User: My target is an Ig-like domain-containing protein from Methanobrevibacter: KLNINLEPGEYILTATDPLTGLQMSYNITVLPVLFADNLEMKYKDGSTFNTLVLNGEGKPLANAKVTFNVNGVFYTKYSNSSGIAKLNINLMAGEYIITSEYDGMRISNTITIKD

The starting binder is a nanobody: QVQLVETGGGLVQPGGSLRLSCTASGFNLKNDMMNWVRQAPGKGLEWLSGIIGIGGFTYYADSVKGRFTISRDNAKNTLYLQMNSLQPDDTAVYFCAKERDDDSEYSSYDWDNFYWGQGTQVTVSS

Structure prediction before any mutation:
């Protein structure tokens, strides 16, 4: 029985057969997962766009470098202890597409800003 | 200003149930991870459960898994903890907590970087 908590990455697990003494190695890959909701807000209401980063075991991944792309401008934020990276939205009224990227994974969402 | 107010504690017999509430103001629950934490007499803080606003993912400490259920009502900006099959060692002050939204690069394990409520006492005895 093996209980381990792993950060995203590549790992090698080696097991030994107690009957024969033979060893076998296994590759383990833990991948991050991104989640976000579309944002509806009023102009200058102080809202943030929030992106959640999970590790491959479905747990929050803190201190993950998330890059946001809004209108071709890139912003970098780091996830907090809850796995959430937040970007303050100070755009004029309208509709926008925002892309969140972490470790080569990307998701896109809409931001709707009303007067 | 962020405020958290816990209610619903009280005296309950072993095997009983209680539902705790945490009313939040100054932020929207849907944007943050919310946590329940308890402190038993003479003991340190014990994290019990969390719910992440995005996606509604829930997490439980092994000590309460299967007995406690975390939930929320975003319209009322209120967090809940349904506690079933309570035993004397569940006696504690129960708090809800959320991580601060500042630009600080503090460690995620620093409880001083959280907002806390005043707590609500739960006592399990005959």
């Amino acid at each position: 029985k093996l209980n381990i908590n792993l950060e995203p990455g590549e790992y090698i697990l080696t097991a030994t057969d107690p009957l024969t003494g033979l060893q076998m190695s296994y590759n383990i890959t833990v991948l991050p997962v991104l989640f976000a909701d579309n944002l509806e807000m009023k102009y200058k209401d102080g809202s943030t766009f929030n992106t959640l980063v999970l590790n491959g075991e479905g747990k929050p991944l803190a201190n993950a470098k998330v890059t946001f792309n809004v209108n071709g401008v890139f912003y970098t934020k780091y996830s907090n202890s809850s796995g959430i990276a937040k970007l303050n939205i100070n755009l004029m009224a309208g509709e926008y597409i925002i892309t969140s990227e972490y470790d080569g994974m990307r998701i896109s969402n809409t931001i709707t800003i009303k007067d | 200003q962020v405020q958290l107010v816990e209610t619903g504690g009280g005296l309950v017999q072993p095997g009983g149930s209680l539902r705790l509430s945490c009313t939040a103001s100054g932020f929207n629950l849907k944007n943050d991870m919310m946590n329940w934490v308890r402190q038993a007499p003479g003991k340190g803080l014990e994290w019990l459960s969390g719910i992440i606003g995005i996606g509604g993912f829930t997490y439980y400490a092994d000590s309460v898994k299967g007995r406690f259920t975390i939930s929320r009502d975003n319209a009322k900006n209120t967090l809940y903890l349904q506690m079933n099959s309570l035993q004397p060692d569940d006696t504690a002050v129960y708090f809800c907590a959320k991580e601060r939204d500042d630009d600080s690069e503090y460690s995620s394990y620093d409880w001083d970087n959280f907002y806390w409520g005043q707590g609500t006492q739960v006592t399990v005895s005959s």

How does it sit on the target?

Reply: Every structure and effect on binding described here comes from computation, not experiment. Numbering runs sequentially along each chain, without an antibody scheme.

The binder's CDR2 lays Ile52, Ile54, Phe57 and Tyr59 over a largely hydrophobic patch that includes target Phe35, Leu52, Leu54 and Pro60. In CDR1, Met33 rests on target Ser82, while Glu99 in CDR3 hydrogen-bonds to target Ser81 and Ser82. Binder Asp32 and Asp101 form salt bridges with target Lys86, which also has the like-charged binder Lys98 nearby. This design is our first template.

User: Binder Ser108 and Tyr109, in CDR3, make no steady target contact. How do Ser108→Thr and Tyr109→Phe affect recognition?

Reply: Predicted recognition looks essentially the same, so the template stays. Thr108 makes no lasting contact and Phe109 only grazes target Ser81, which may explain why these conservative edits matter little here.

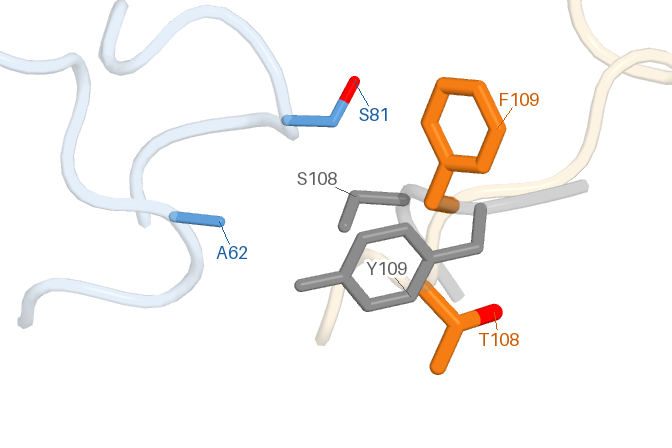
Ser108→Thr and Tyr109→Phe near target Ala62 and Ser81, with old side chains gray, new ones orange and target residues blue. In every panel, a dashed line is a polar contact in that particular model; the description keeps to bonds found in a majority of the models.

User: Binder Tyr59 lies against target Gly58, Lys59 and Pro60, hydrogen-bonding to the Gly58 backbone. Is binding preserved with Tyr59→Leu?

Reply: No, predicted binding is reduced, and the variant cannot be placed reliably. Leucine lacks both the hydroxyl and the flat ring, so it probably cannot replace those contacts.

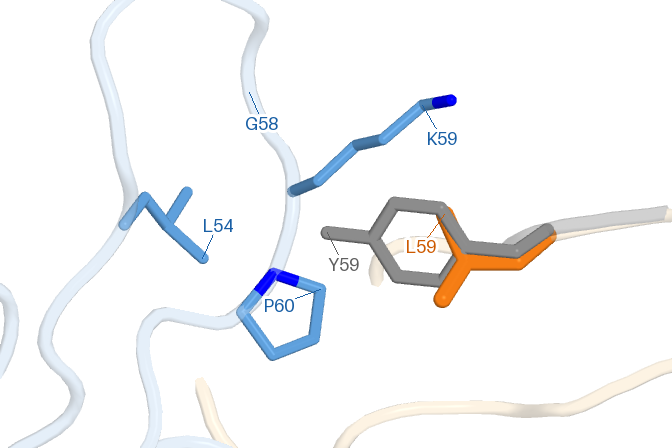
Tyr59→Leu, laid onto the template's pose, beside target Gly58, Lys59 and Pro60.

User: Binder Ile52 touches target Leu52 and Pro60. Would Ile52→Phe compromise the hold?

Reply: Yes, the hold is predicted to weaken. No dependable pose emerges, but the larger, rigid ring may fit poorly where isoleucine sat.

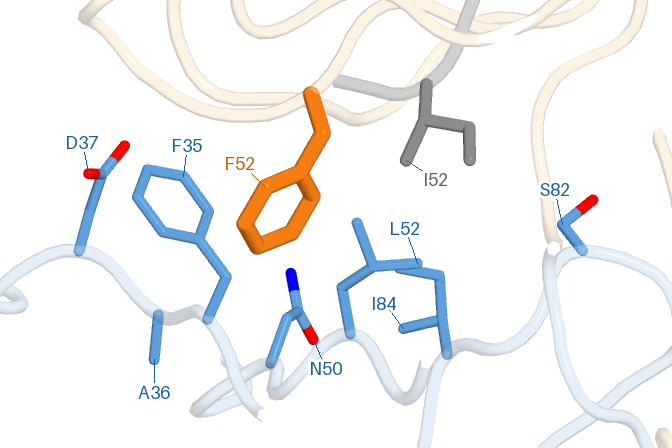
Ile52→Phe with target residues including Phe35, Leu52 and Ile84.

User: In CDR1, Asn31 grazes target Asn50, Ile84 and Lys86, Asp32 pairs with Lys86, and Met33 meets Ser82. What do Asn31→Gln, Asp32→Phe and Met33→Glu do to recognition?

Reply: Predicted recognition suffers, and the binder's placement becomes uncertain. Removing the salt bridge is a plausible cause, though the three edits cannot be separated.

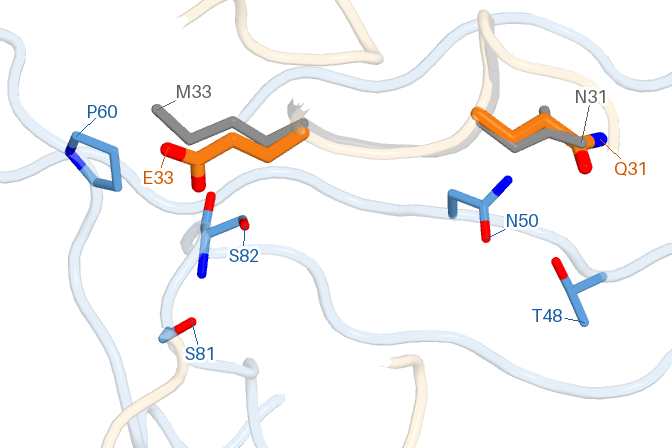
Asn31→Gln and Met33→Glu, laid onto the template's pose, near target Asn50, Ser81 and Ser82.

User: Is binding preserved with Asn31→Asp and Asp101→Trp, which alter that lightly touching asparagine and the CDR3 salt bridge to target Lys86?

Reply: Preserved and improved, according to the prediction, so this variant becomes the template. Asp31 hydrogen-bonds to target Asn50, and Trp101 lies against target Asn80 and Lys86. The broad indole may repay the lost salt bridge through packing, but either edit could supply the gain.

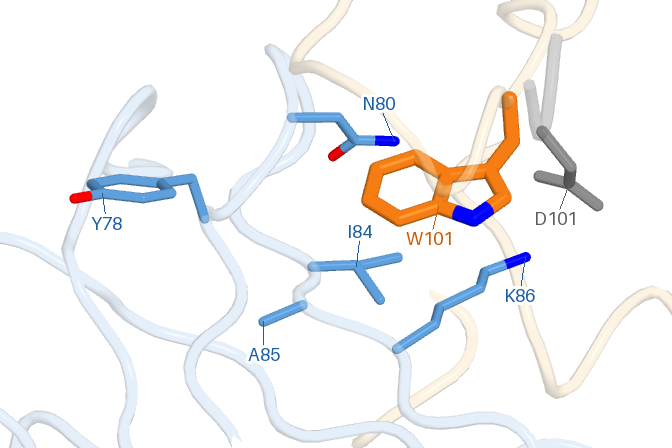
Asp101→Trp among target Asn80, Ala85 and Lys86.

User: Binder Asp31 now bonds to target Asn50, while Asp103 in CDR3 pairs with target Lys77 and hydrogen-bonds to Asn88. Would Asp31→Met with Asp103→Tyr loosen the hold?

Reply: Yes, the computed hold is far weaker, with no trustworthy pose. Both carboxylates had polar partners, which the bulkier, neutral replacements probably serve poorly.

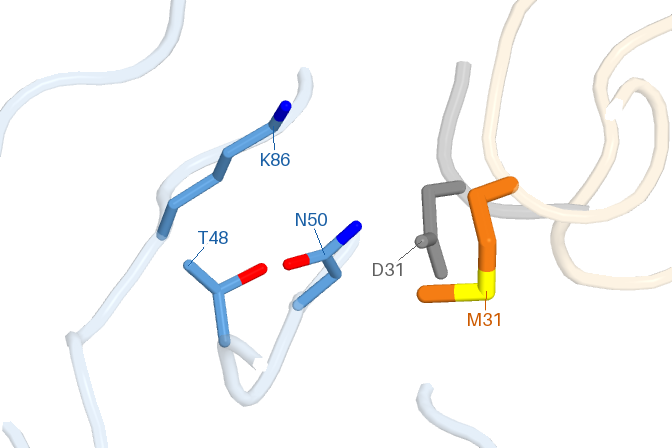
Asp31→Met near target Thr48, Asn50 and Lys86.

User: In this template's CDR3, Asp102 has no steady contact, Ser108 grazes target Ser81, and Tyr109 rests on target Ala62 and Ser81. How is recognition affected by Asp102→Thr, Ser108→Thr and Tyr109→Phe?

Reply: Predicted recognition improves, and all three enter the template. Neither threonine steadily touches the target and Phe109 only brushes Ser81, so their contacts don't explain the gain. The backbone of binder Ser107 gains a hydrogen bond to target Asn63, suggesting that the loop settles differently.

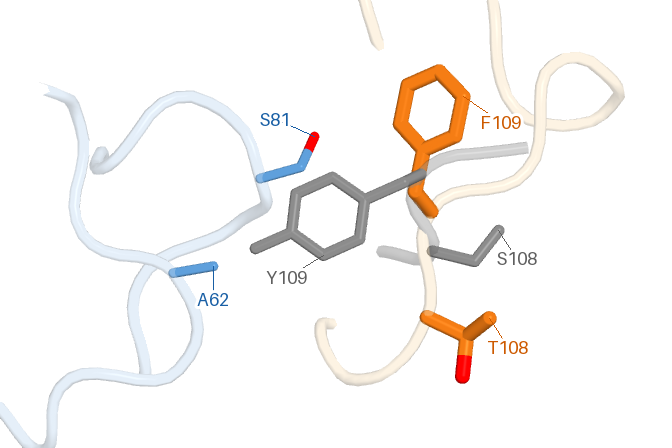
Ser108→Thr and Tyr109→Phe beside target Ala62 and Ser81.

User: Binder Ser107 has just that backbone bond. Does binding survive Ser107→His?

Reply: It survives and is predicted to improve greatly, making this the template. His107 keeps the bond to target Asn63, adds one to the Tyr78 backbone, and nestles against Tyr78, Ser79 and Asn80. The imidazole probably reaches a surface that serine is too short to cover. Elsewhere, binder Glu99 trades a hydrogen bond to target Ser81 for bonds to Ser82, and binder Asp103 now leans on target Lys77.

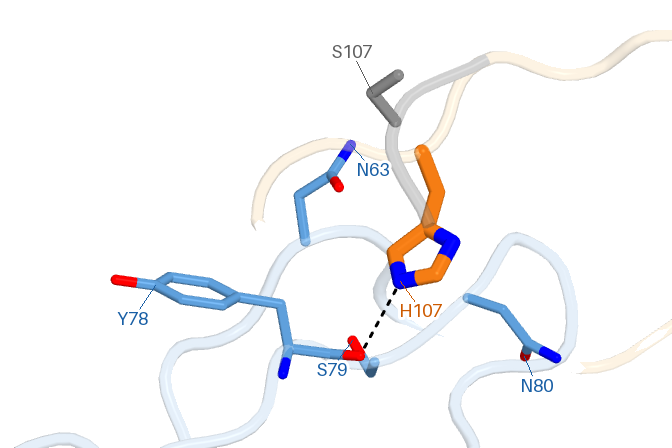
Ser107→His with target Asn63, Tyr78, Ser79 and Asn80.

User: Next door, binder Tyr106 rests on target Asn63. Would Tyr106→Phe compromise the hold?

Reply: Unlikely; the modelled hold stays about the same, and the template keeps tyrosine. Phe106 still meets Asn63, so the hydroxyl seems dispensable. A new backbone bond from binder Asp31 to target Lys86 brings no evident benefit.

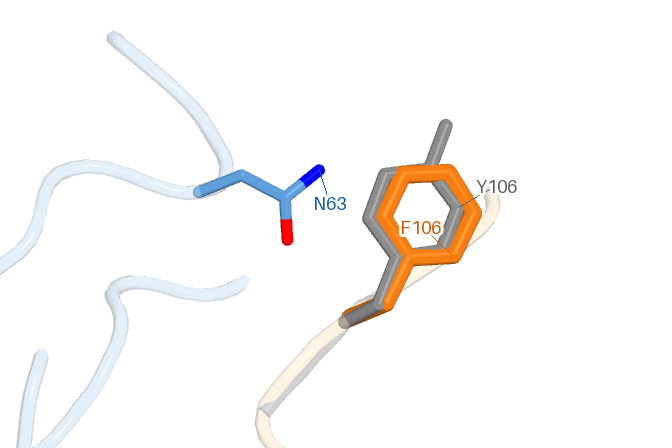
Tyr106→Phe beside target Asn63.

User: Binder Phe109 only brushes target Ser81. What does Phe109→Ile do to recognition?

Reply: Predicted recognition suffers badly. Ile109 brushes Ser81 too, so direct contact doesn't explain it. Binder Glu99 loses a hydrogen bond to target Ser82, and binder Lys98 no longer sits close to target Lys86, hinting that the ring supports the shape of CDR3.

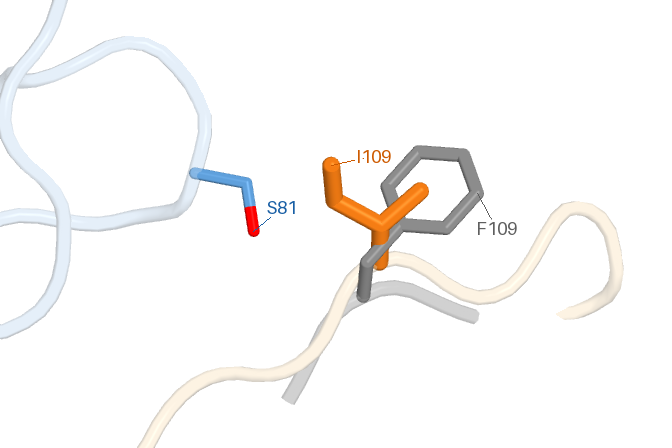
Phe109→Ile beside target Ser81.

User: Binder Trp101 covers target Asn80, Ala85 and Lys86. Is binding preserved in the Trp101→Met variant?

Reply: No, predicted binding falls sharply. Met101 retains only the Lys86 contact. Binder Glu99 loses its bonds to target Ser82, although it gains one to Ser81, and the binder's Asp31 backbone gains one to target Lys86. A slender, flexible chain apparently cannot replace the indole's broad face.

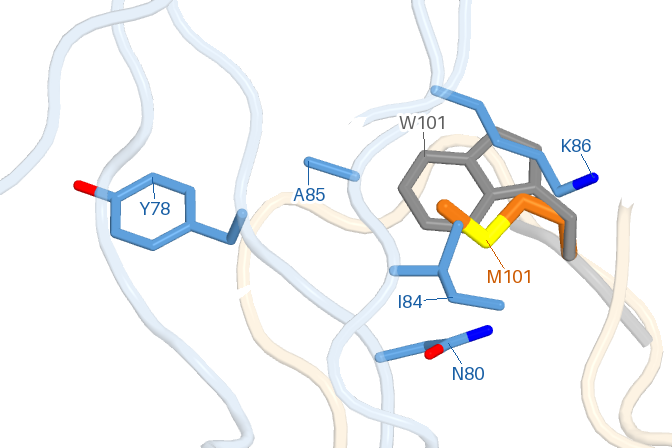
Trp101→Met among target Asn80, Ala85 and Lys86.

User: Binder Ile54 sits against target Phe35, Asn50, Thr51 and Leu52. In CDR3, Ser104 grazes target Tyr78 and Glu105 rests on it. Would Ile54→Leu, Ser104→Phe and Glu105→Tyr weaken the hold?

Reply: Yes, a much weaker hold is expected, and the pose is unresolved. Altered branching at position 54 or crowding by two new rings could be responsible.

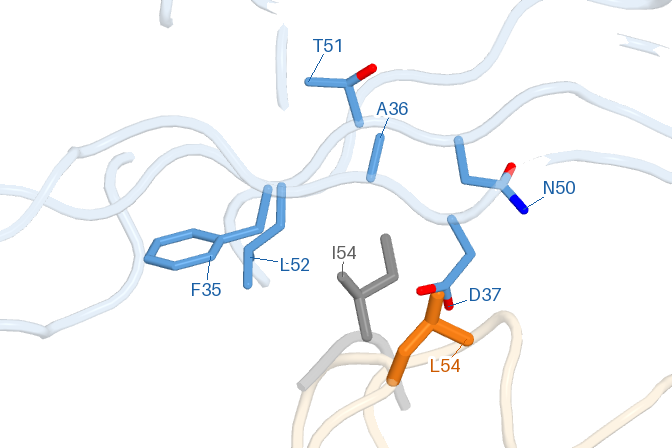
Ile54→Leu, laid onto the template's pose, near target Phe35, Asn50, Thr51 and Leu52.

User: Binder Asp31 bonds to target Asn50, and His107 spans target Tyr78 to Asn80. How does recognition respond to the reversions Asp31→Asn and His107→Ser?

Reply: It suffers greatly in the prediction. Asn31 makes only glancing contacts, Ser107 keeps just its backbone bond to target Asn63, and binder Asp103 stops leaning on target Lys77. This fits histidine's earlier benefit, though Asp31's share remains unknown.

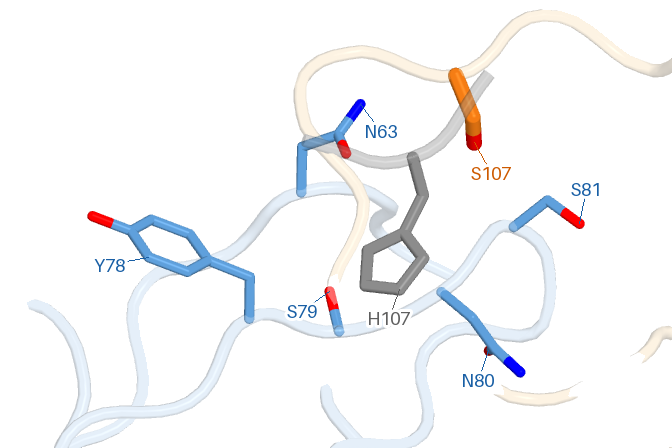
His107→Ser with target Asn63, Tyr78, Ser79 and Asn80.

User: Binder Phe57 lies on target Phe35, Leu52 and Leu54. Is binding preserved if Phe57→Trp accompanies Asp31→Thr, at the partner of target Asn50?

Reply: No, computed binding is far weaker, without a reliable pose. Tryptophan may be too large for this patch, or threonine may miss the hydrogen bond.

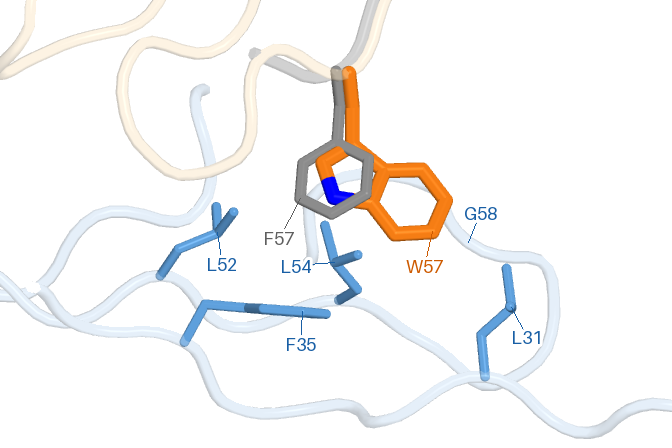
Phe57→Trp near target Phe35, Leu52 and Leu54.

User: Binder Tyr59 bonds to target Gly58, Glu99 bonds to target Ser81 and Ser82, and Tyr106 meets target Asn63. Would Tyr59→Arg, Glu99→Asp and Tyr106→Leu compromise the hold?

Reply: Yes, severely, by prediction. The new contacts are uncertain, but two aromatic faces disappear, and aspartate may be too short to reach the serines.

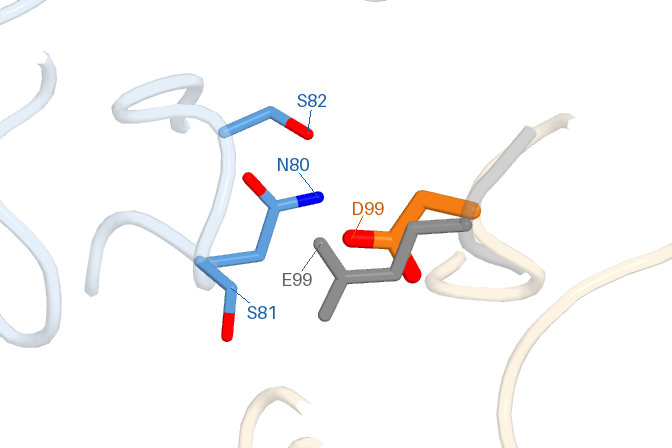
Glu99→Asp, laid onto the template's pose, beside target Asn80, Ser81 and Ser82.

User: Binder Met33 touches target Ser82, Tyr59 lies along target Gly58 to Pro60, and Asp103 pairs with target Lys77. How do Met33→Gln, Tyr59→Gln and Asp103→Ala affect recognition?

Reply: Modelled recognition is much poorer, with no clear placement. Alanine cannot form the salt bridge and glutamine lacks tyrosine's ring, so several losses may add up.

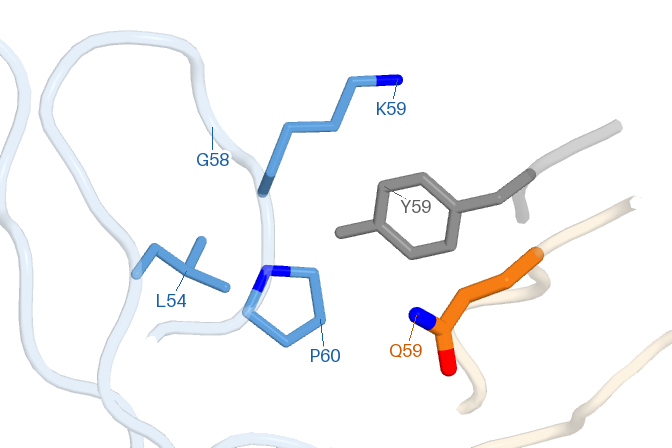
Tyr59→Gln near target Gly58, Lys59 and Pro60.

User: Binder Ile52 touches target Leu52, Glu99 grips the target's serine pair, and Phe109 skims target Ser81. Is binding preserved with Ile52→Gly, Glu99→Thr and Phe109→Leu?

Reply: No, it is predicted to drop steeply, and no convincing pose emerges. Lost hydrophobic packing, shorter reach at position 99 and the missing ring at 109 could each contribute.

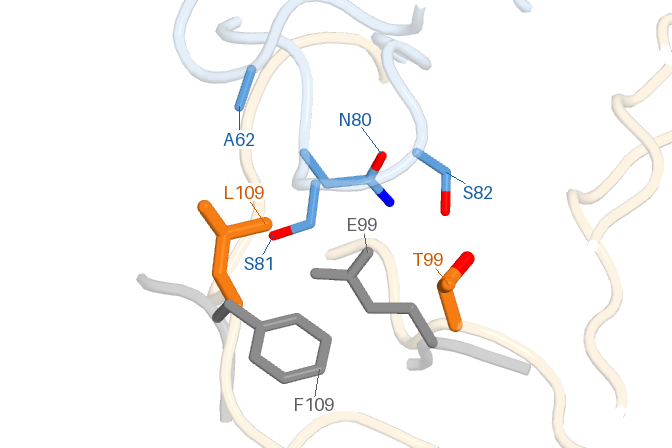
Glu99→Thr and Phe109→Leu, laid onto the template's pose, near target Ala62, Ser81 and Ser82.

User: Binder Glu99 and Trp101 both touch target Asn80, and between them reach its neighbouring serines, Ala85 and Lys86. Would Glu99→Asn with Trp101→Ile loosen the hold?

Reply: Yes, the expected hold is far weaker. The pose is too uncertain to read, but both replacements are smaller and probably leave this surface less well covered.

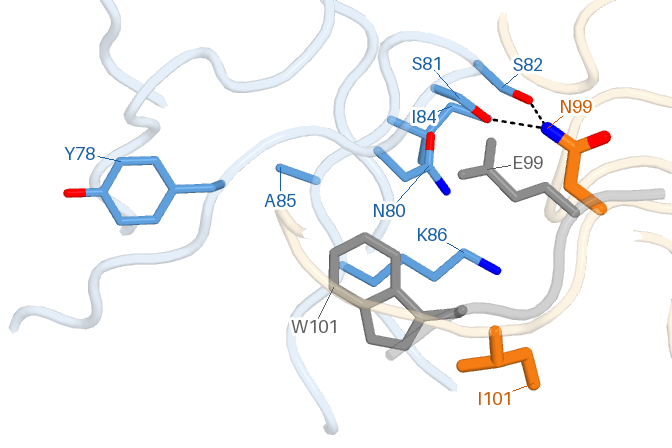
Glu99→Asn and Trp101→Ile among target Asn80, Ser81, Ser82 and Lys86.

User: Which design is best overall?

Reply: It is the template carrying Asn31→Asp, Asp101→Trp, Asp102→Thr, Ser107→His, Ser108→Thr and Tyr109→Phe. It is predicted to bind far better than the start, with a confidently modelled interface.

Its sequence is: QVQLVETGGGLVQPGGSLRLSCTASGFNLKDDMMNWVRQAPGKGLEWLSGIIGIGGFTYYADSVKGRFTISRDNAKNTLYLQMNSLQPDDTAVYFCAKERWTDSEYHTFDWDNFYWGQGTQVTVSS

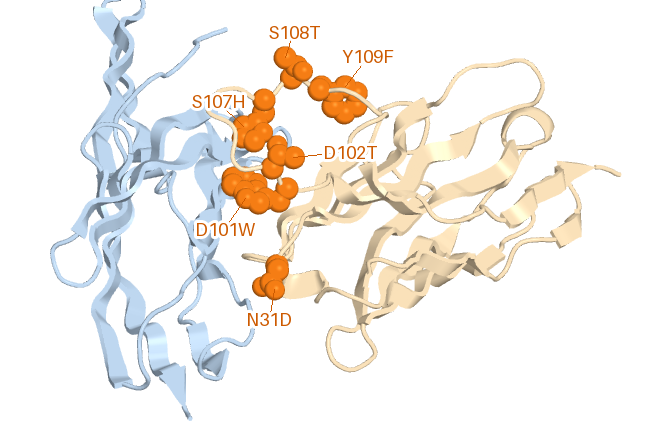
The whole final complex, with the target pale blue, the binder pale orange and side chains that differ from the start as orange spheres.

User: What does this target want from a binder?

Reply: The predictions favor broad rings in CDR3: His107 against target Tyr78 to Asn80, and Trp101 across target Asn80, Ala85 and Lys86. They also favor an aromatic residue at binder position 109 despite its slight contact, while 106 accepts tyrosine or phenylalanine.

In CDR2, they favor keeping Ile52 and Tyr59 on the hydrophobic patch, and probably Ile54 and Phe57 too. Around these, the preferred design pairs acidic side chains with polar partners: Asp31 with target Asn50, Asp32 with target Lys86, Glu99 with target Ser81 and Ser82, and Asp103 with target Lys77. Support for Ile54, Phe57 and these acids is less direct, since they change only in combined edits.

The predictions argue against phenylalanine at binder position 52, against removing the rings at 59, 101, 107 or 109 and, more tentatively, against shortening Glu99 or neutralising those acids.